The target was NADH dehydrogenase [ubiquinone] 1 alpha subcomplex assembly factor 3 from Phytophthora, or possibly one domain of it. Its site was a largely hydrophobic surface formed by a helix, neighbouring strands and several loops.

Target sequence: MLNGTAKVSITEYDEGGFVINNVNMRGGVALFSEIAMLWKPKRMEDITSEHLAVFTVANPPIEILILGCGERISHTLDPKLKEMLKVNGIVVEYLDTVNACATFNILNAEDRRVAAALLPYDPNAAPDVLEPSS

The starting design was a helical minibinder of 63 residues: SLKILIVLLENAFPYSPKYMKLVEKLKKGKITKEELSELINKFLQKYGFFFGGLVERVLKEMN

Here is the predicted structure of the unmutated complex.
Amino acid sequence: MLNGTAKVSITEYDEGGFVINNVNMRGGVALFSEIAMLWKPKRMEDITSEHLAVFTVANPPIEILILGCGERISHTLDPKLKEMLKVNGIVVEYLDTVNACATFNILNAEDRRVAAALLPYDPNAAPDVLEPSS
Amino acid sequence: SLKILIVLLENAFPYSPKYMKLVEKLKKGKITKEELSELINKFLQKYGFFFGGLVERVLKEMN
């Protein structure tokens, strides 16, 4: 459980997820200055406007979205999605997920208006989190 | 709007069968006022600093 007053920091990662403030999160993650949540996309092509819209509604507003593209940067967002972020004052920085973790940690610790959308390093290593089971 | 809030709720509770069932009821328009209040209060407990404004707007739109 994340402490609501602590800055988010990614302390560990593996092929299918991340350890964030001692919480093990499997799959992709959406990170803000002091909160972390799971994020459904596993690959760049899975990202829709709704997945990105969560970054446009945060208050205080973010200015930089660090997009961790998985193991490698193979392509970038659909131009319409990038423009949607831009009209909301958000610039996207594309990095592989490993470098994205380091970059987010640095910028967040510097109190920059940054968020991160991190795809898992290997989408096949991440579990599906879409269906509840009881 | 409601679509964005639903995405946030799904992101917030993927490993909670109880709350994910409430999210499904919300998506289907079958959620009771008590169930909605419980879901919203739980979400705001952790995420209200960042997303309370969105929640307020969505609740106004639903009325």

Nothing was tested at the bench, so all structures and effects on binding are computed predictions. Each trial made one mutation in the reference, meaning the best design up to that point.

The first trial put phenylalanine in place of Leu54, in the binder's third helix, and was predicted to boost binding. The leucine had rested against the target's Val57, and the ring did the same. Both are nonpolar partners suited to a valine, so the contacts alone did not explain the gain. This variant became the reference.

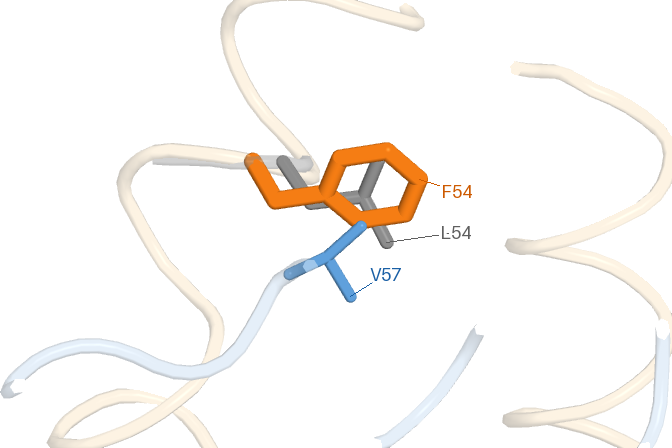
Phenylalanine in place of Leu54 beside target Val57, with the old side chain gray, the new one orange and target residues blue. These views use one predicted model apiece and draw its polar contacts as dashes; a bond that most other predictions lack is treated as absent in the text.

Histidine in place of Phe49, in the same helix, was expected to make little difference. The phenylalanine had only grazed target Asn59, whereas the histidine lay against target Gly4 and Ile35 and hydrogen-bonded to the Gly4 backbone. Elsewhere, binder Tyr15 lost its hydrogen bond to the backbone of target Arg26. Gain and loss may have cancelled, and the reference stayed as it was.

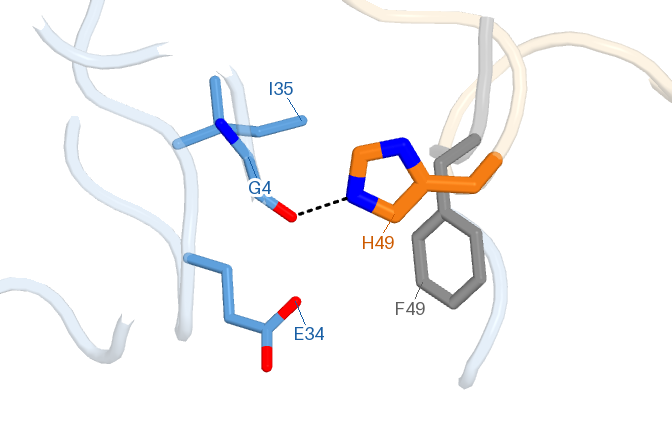
Histidine in place of Phe49, with target Gly4, Glu34 and Ile35.

Asparagine in place of Phe51 was predicted to diminish binding sharply. From the third helix, the ring had reached a hydrophobic cluster of target residues: Phe32, Ile35, Met37, Val57 and Ala58. With asparagine, the binder could not be placed reliably on the target. A small polar amide probably could not cover that surface or compensate for being taken out of water. Phe51 was retained.

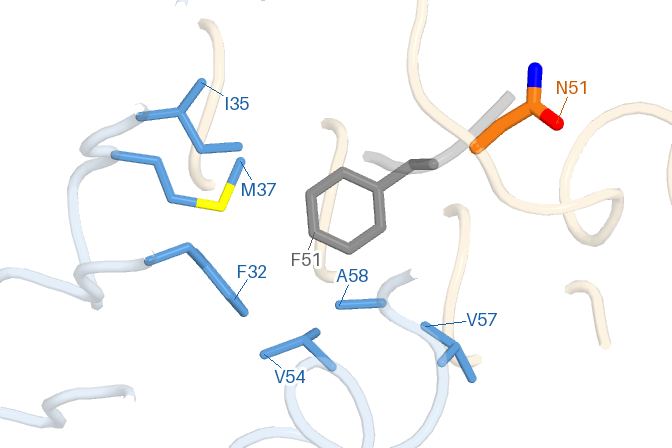
Asparagine in place of Phe51, overlaid on the reference pose among target Phe32, Ile35, Met37, Val54, Val57 and Ala58.

In the first helix, lysine in place of Val7 was expected to hurt badly and was set aside. The valine had sat against Glu50 and Val54 of the target's helix, and the variant gave no trustworthy complex. Although a lysine might in principle pair with that glutamate, its long side chain may not have fitted where the compact valine did.

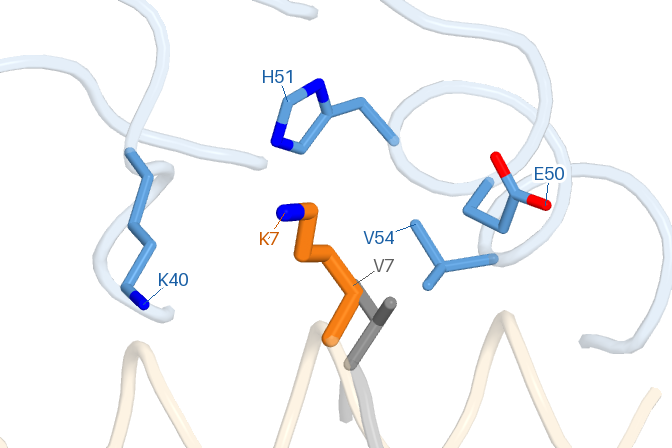
Lysine in place of Val7, overlaid on the reference pose near target Lys40, Glu50, His51 and Val54.

Valine in place of Phe50, in the third helix, was predicted to boost binding. The ring had touched target Phe32, Glu34, Ile35 and Pro60. Valine kept Ile35, picked up Ala58 and preserved the main-chain hydrogen bond with target Asn59, although binder Tyr15 lost its bond to target Arg26. The smaller side chain may have settled more comfortably between these target loops, despite reaching less of them. The mutation was carried forward.

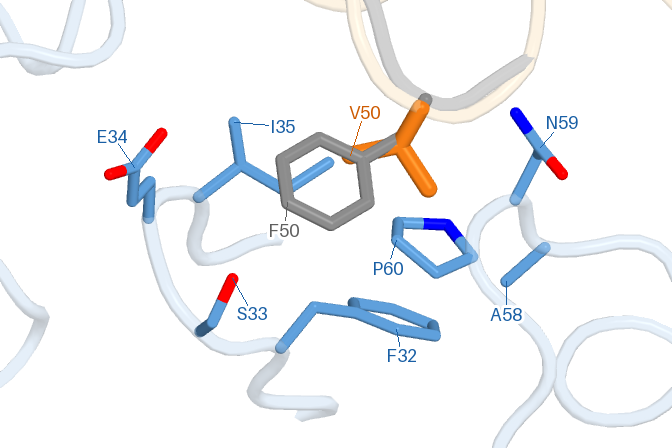
Valine in place of Phe50, with target Phe32, Glu34, Ile35, Ala58, Asn59 and Pro60.

The next trial, phenylalanine in place of Asn11 in the first helix, was expected to hurt. The asparagine had contacted target Met37 and Leu38 and hydrogen-bonded to the Leu38 backbone. The ring spread over target Leu38, Trp39, Lys40, His51 and Val54, and binder Val7 gained a contact with target Glu50, but the hydrogen bond was gone. Broader packing apparently could not replace a polar partner for the strand's backbone, so Asn11 stayed.

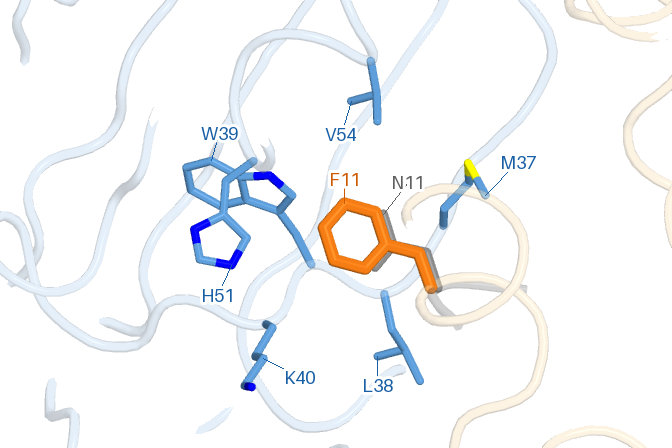
Phenylalanine in place of Asn11, with target Met37, Leu38, Trp39, Lys40, His51 and Val54.

With valine in place of Ile4, predicted binding was essentially unchanged. Near the start of the first helix, the isoleucine had met target Ala53, Val54 and Val57. Valine, one carbon shorter, kept the first two and gave up Val57. That loss may have mattered little because the binder's third helix also covered Val57. The reference kept its isoleucine.

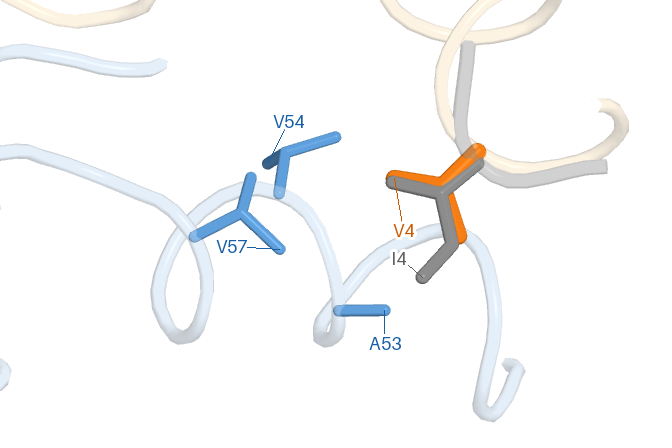
Valine in place of Ile4, with target Ala53, Val54 and Val57.

Glycine in place of Pro14, in the loop after the first helix, was expected to help. The proline had leaned on target Leu38, while glycine merely brushed target Leu38, Val129 and Leu130. Its neighbours, however, made new bonds: binder Asn11 added a main-chain hydrogen bond with Leu38, and binder Tyr15 regained its bond to the backbone of target Arg26. Farther away, binder Phe51 lost touch with target Ile35. Removing proline's rigid ring plausibly let the loop and helix end align better with the target's strands. This design became the reference.

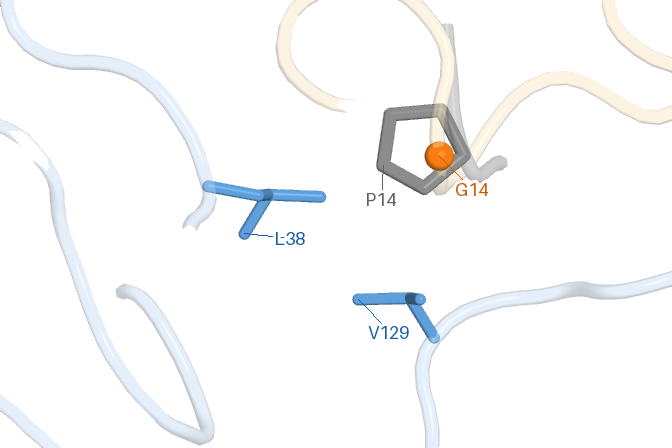
Glycine in place of Pro14, with target Leu38 and Val129.

Arginine in place of Val7 was predicted to diminish binding greatly. In the reference, the valine nestled against target Glu50, His51 and Val54. The arginine found no stable partner, and the binder shifted on the target. As with lysine, a long charged side chain seemed hard to accommodate here, and the mutation was dropped.

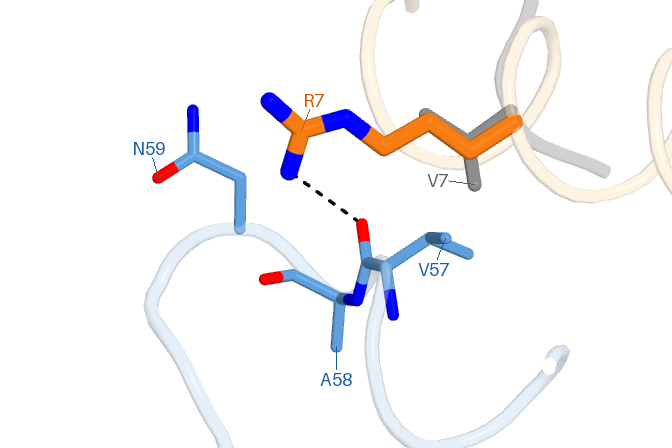
Arginine in place of Val7, with the earlier binder overlaid on the new pose and target Val57, Ala58 and Asn59 drawn.

A trial of glutamate in place of Tyr47, in the third helix, was expected to hurt severely. The tyrosine had covered target Ile35 and Met37, and without it no dependable binding arrangement emerged. The likely cost was twofold, since the mutation removed a broad ring and offered a negative charge to nonpolar side chains. Tyr47 remained.

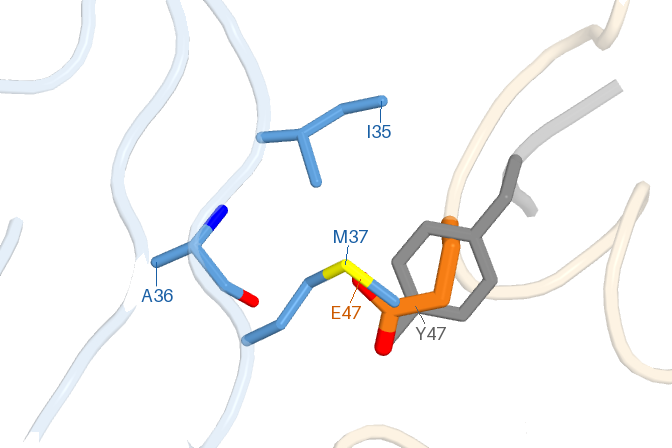
Glutamate in place of Tyr47, overlaid on the reference pose beside target Ile35, Ala36 and Met37.

Arginine in place of Lys28 was predicted to be neutral. Neither side chain made lasting contact with the target from this position in the second helix, and the positive charge was conserved, so the interface had little to respond to. The reference was unchanged.

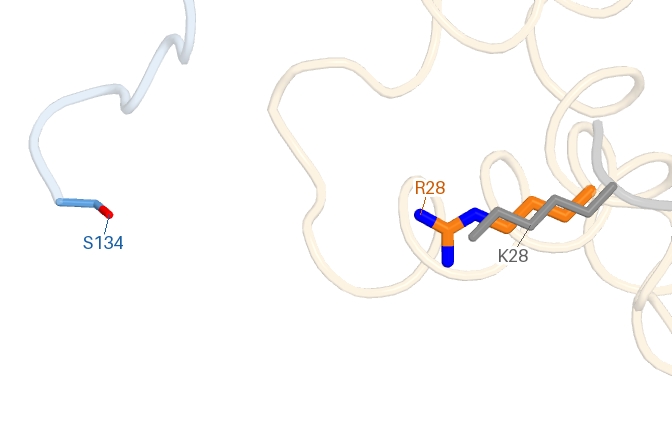
Arginine in place of Lys28, with target Ser134.

Tryptophan in place of Phe54 was expected neither to help nor to hurt. The larger ring system lay on target Val57, just as phenylalanine had, and reached no additional partner. Its extra surface apparently went unused, and phenylalanine was kept.

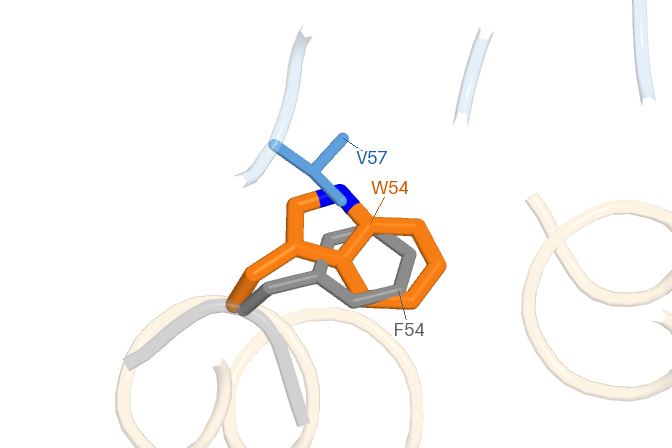
Tryptophan in place of Phe54, with target Val57.

Tryptophan in place of Val7 was predicted to diminish binding steeply and was not adopted. Where valine had fitted against target Glu50, His51 and Val54, the variant's placement was too uncertain to assign contacts. Because tryptophan is uncharged, the result suggested that bulk was a problem it shared with lysine and arginine.

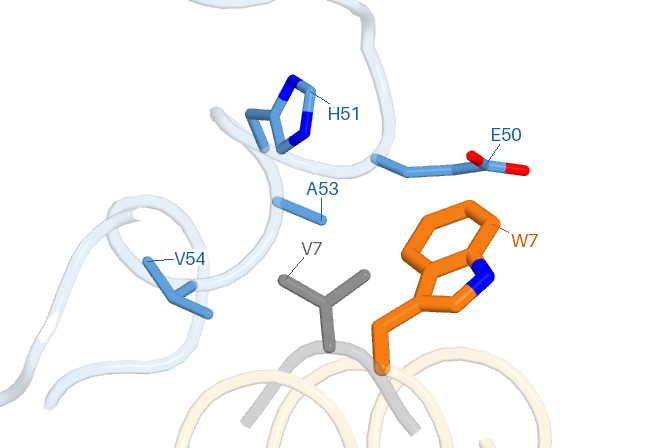
Tryptophan in place of Val7, with target Glu50, His51, Ala53 and Val54.

Isoleucine in place of Phe54 left expected binding about level, and the reference stood. The contact with target Val57 persisted, and binder Phe51 recovered its contact with target Ile35. An aromatic ring therefore seemed unnecessary at this position. Why isoleucine matched phenylalanine when its isomer leucine had fallen short remained unclear.

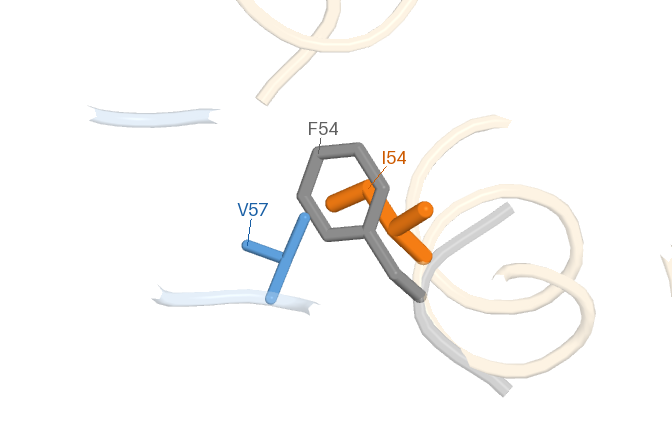
Isoleucine in place of Phe54, with target Val57.

Valine in place of Asn11 was expected to hurt a great deal. The asparagine had lain against target Met37 and Leu38, bonding to the Leu38 backbone through both its side chain and its main chain. The valine variant yielded no convincing complex and was discarded. Like phenylalanine, valine has no side-chain group for hydrogen bonding, and it may have fared worse because it also lacked the ring's reach for alternative packing.

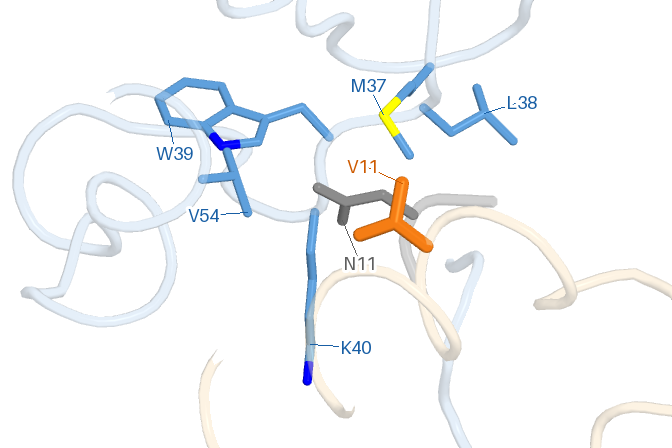
Valine in place of Asn11, overlaid on the reference pose with target Met37, Leu38, Trp39, Lys40 and Val54.

Phenylalanine in place of Val7 was predicted to diminish binding by a wide margin, so valine stayed. The ring still touched target Glu50 and His51 but lost target Val54. Hydrophobicity alone was evidently insufficient, and the simplest reading was again that a large side chain kept the two helices from seating together.

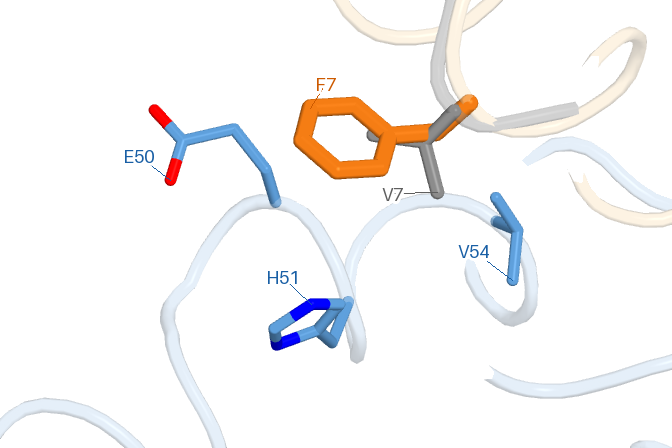
Phenylalanine in place of Val7, with target Glu50, His51 and Val54.

The best design overall combined glycine in place of Pro14, valine in place of Phe50 and phenylalanine in place of Leu54. It was predicted to bind far better than the starting design, and its interface was modelled with confidence.

Final sequence: SLKILIVLLENAFGYSPKYMKLVEKLKKGKITKEELSELINKFLQKYGFVFGGFVERVLKEMN

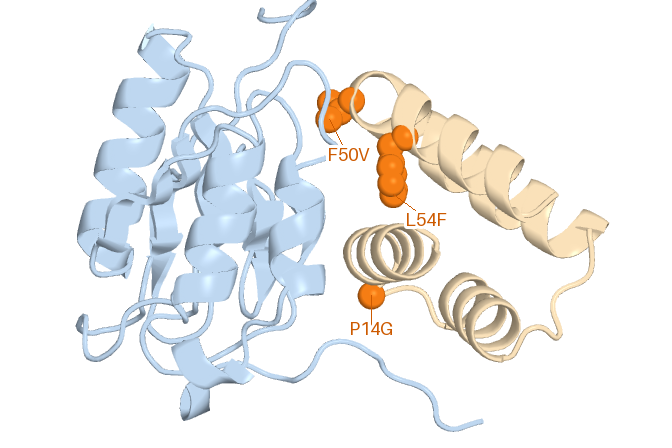
The whole final complex, with the target pale blue, the binder pale orange and the side chains that differ from the start as orange spheres.

For this target, the predictions favored a hydrophobic face on the binder's first and third helices, supported by hydrogen bonds to the target's backbone. Binder Phe51 and Tyr47 supplied broad rings over the patch around target Phe32, Ile35, Met37 and Val57. Binder Ile4, Val7 and Leu8 gathered around target Val54, with compact valine strongly preferred at position 7 over every larger residue tried. Position 11 favored asparagine, whose amide could bond to the backbone of target Leu38, while binder Tyr15 reached the backbone of target Arg26. Flexible glycine was preferred to proline at binder position 14, and valine to phenylalanine at 50, whereas phenylalanine, tryptophan and isoleucine served about equally at 54. The changes to avoid, according to the predictions, were bulk at position 7, nonpolar replacements for Asn11, and a charged or small polar side chain in place of the rings at 47 and 51.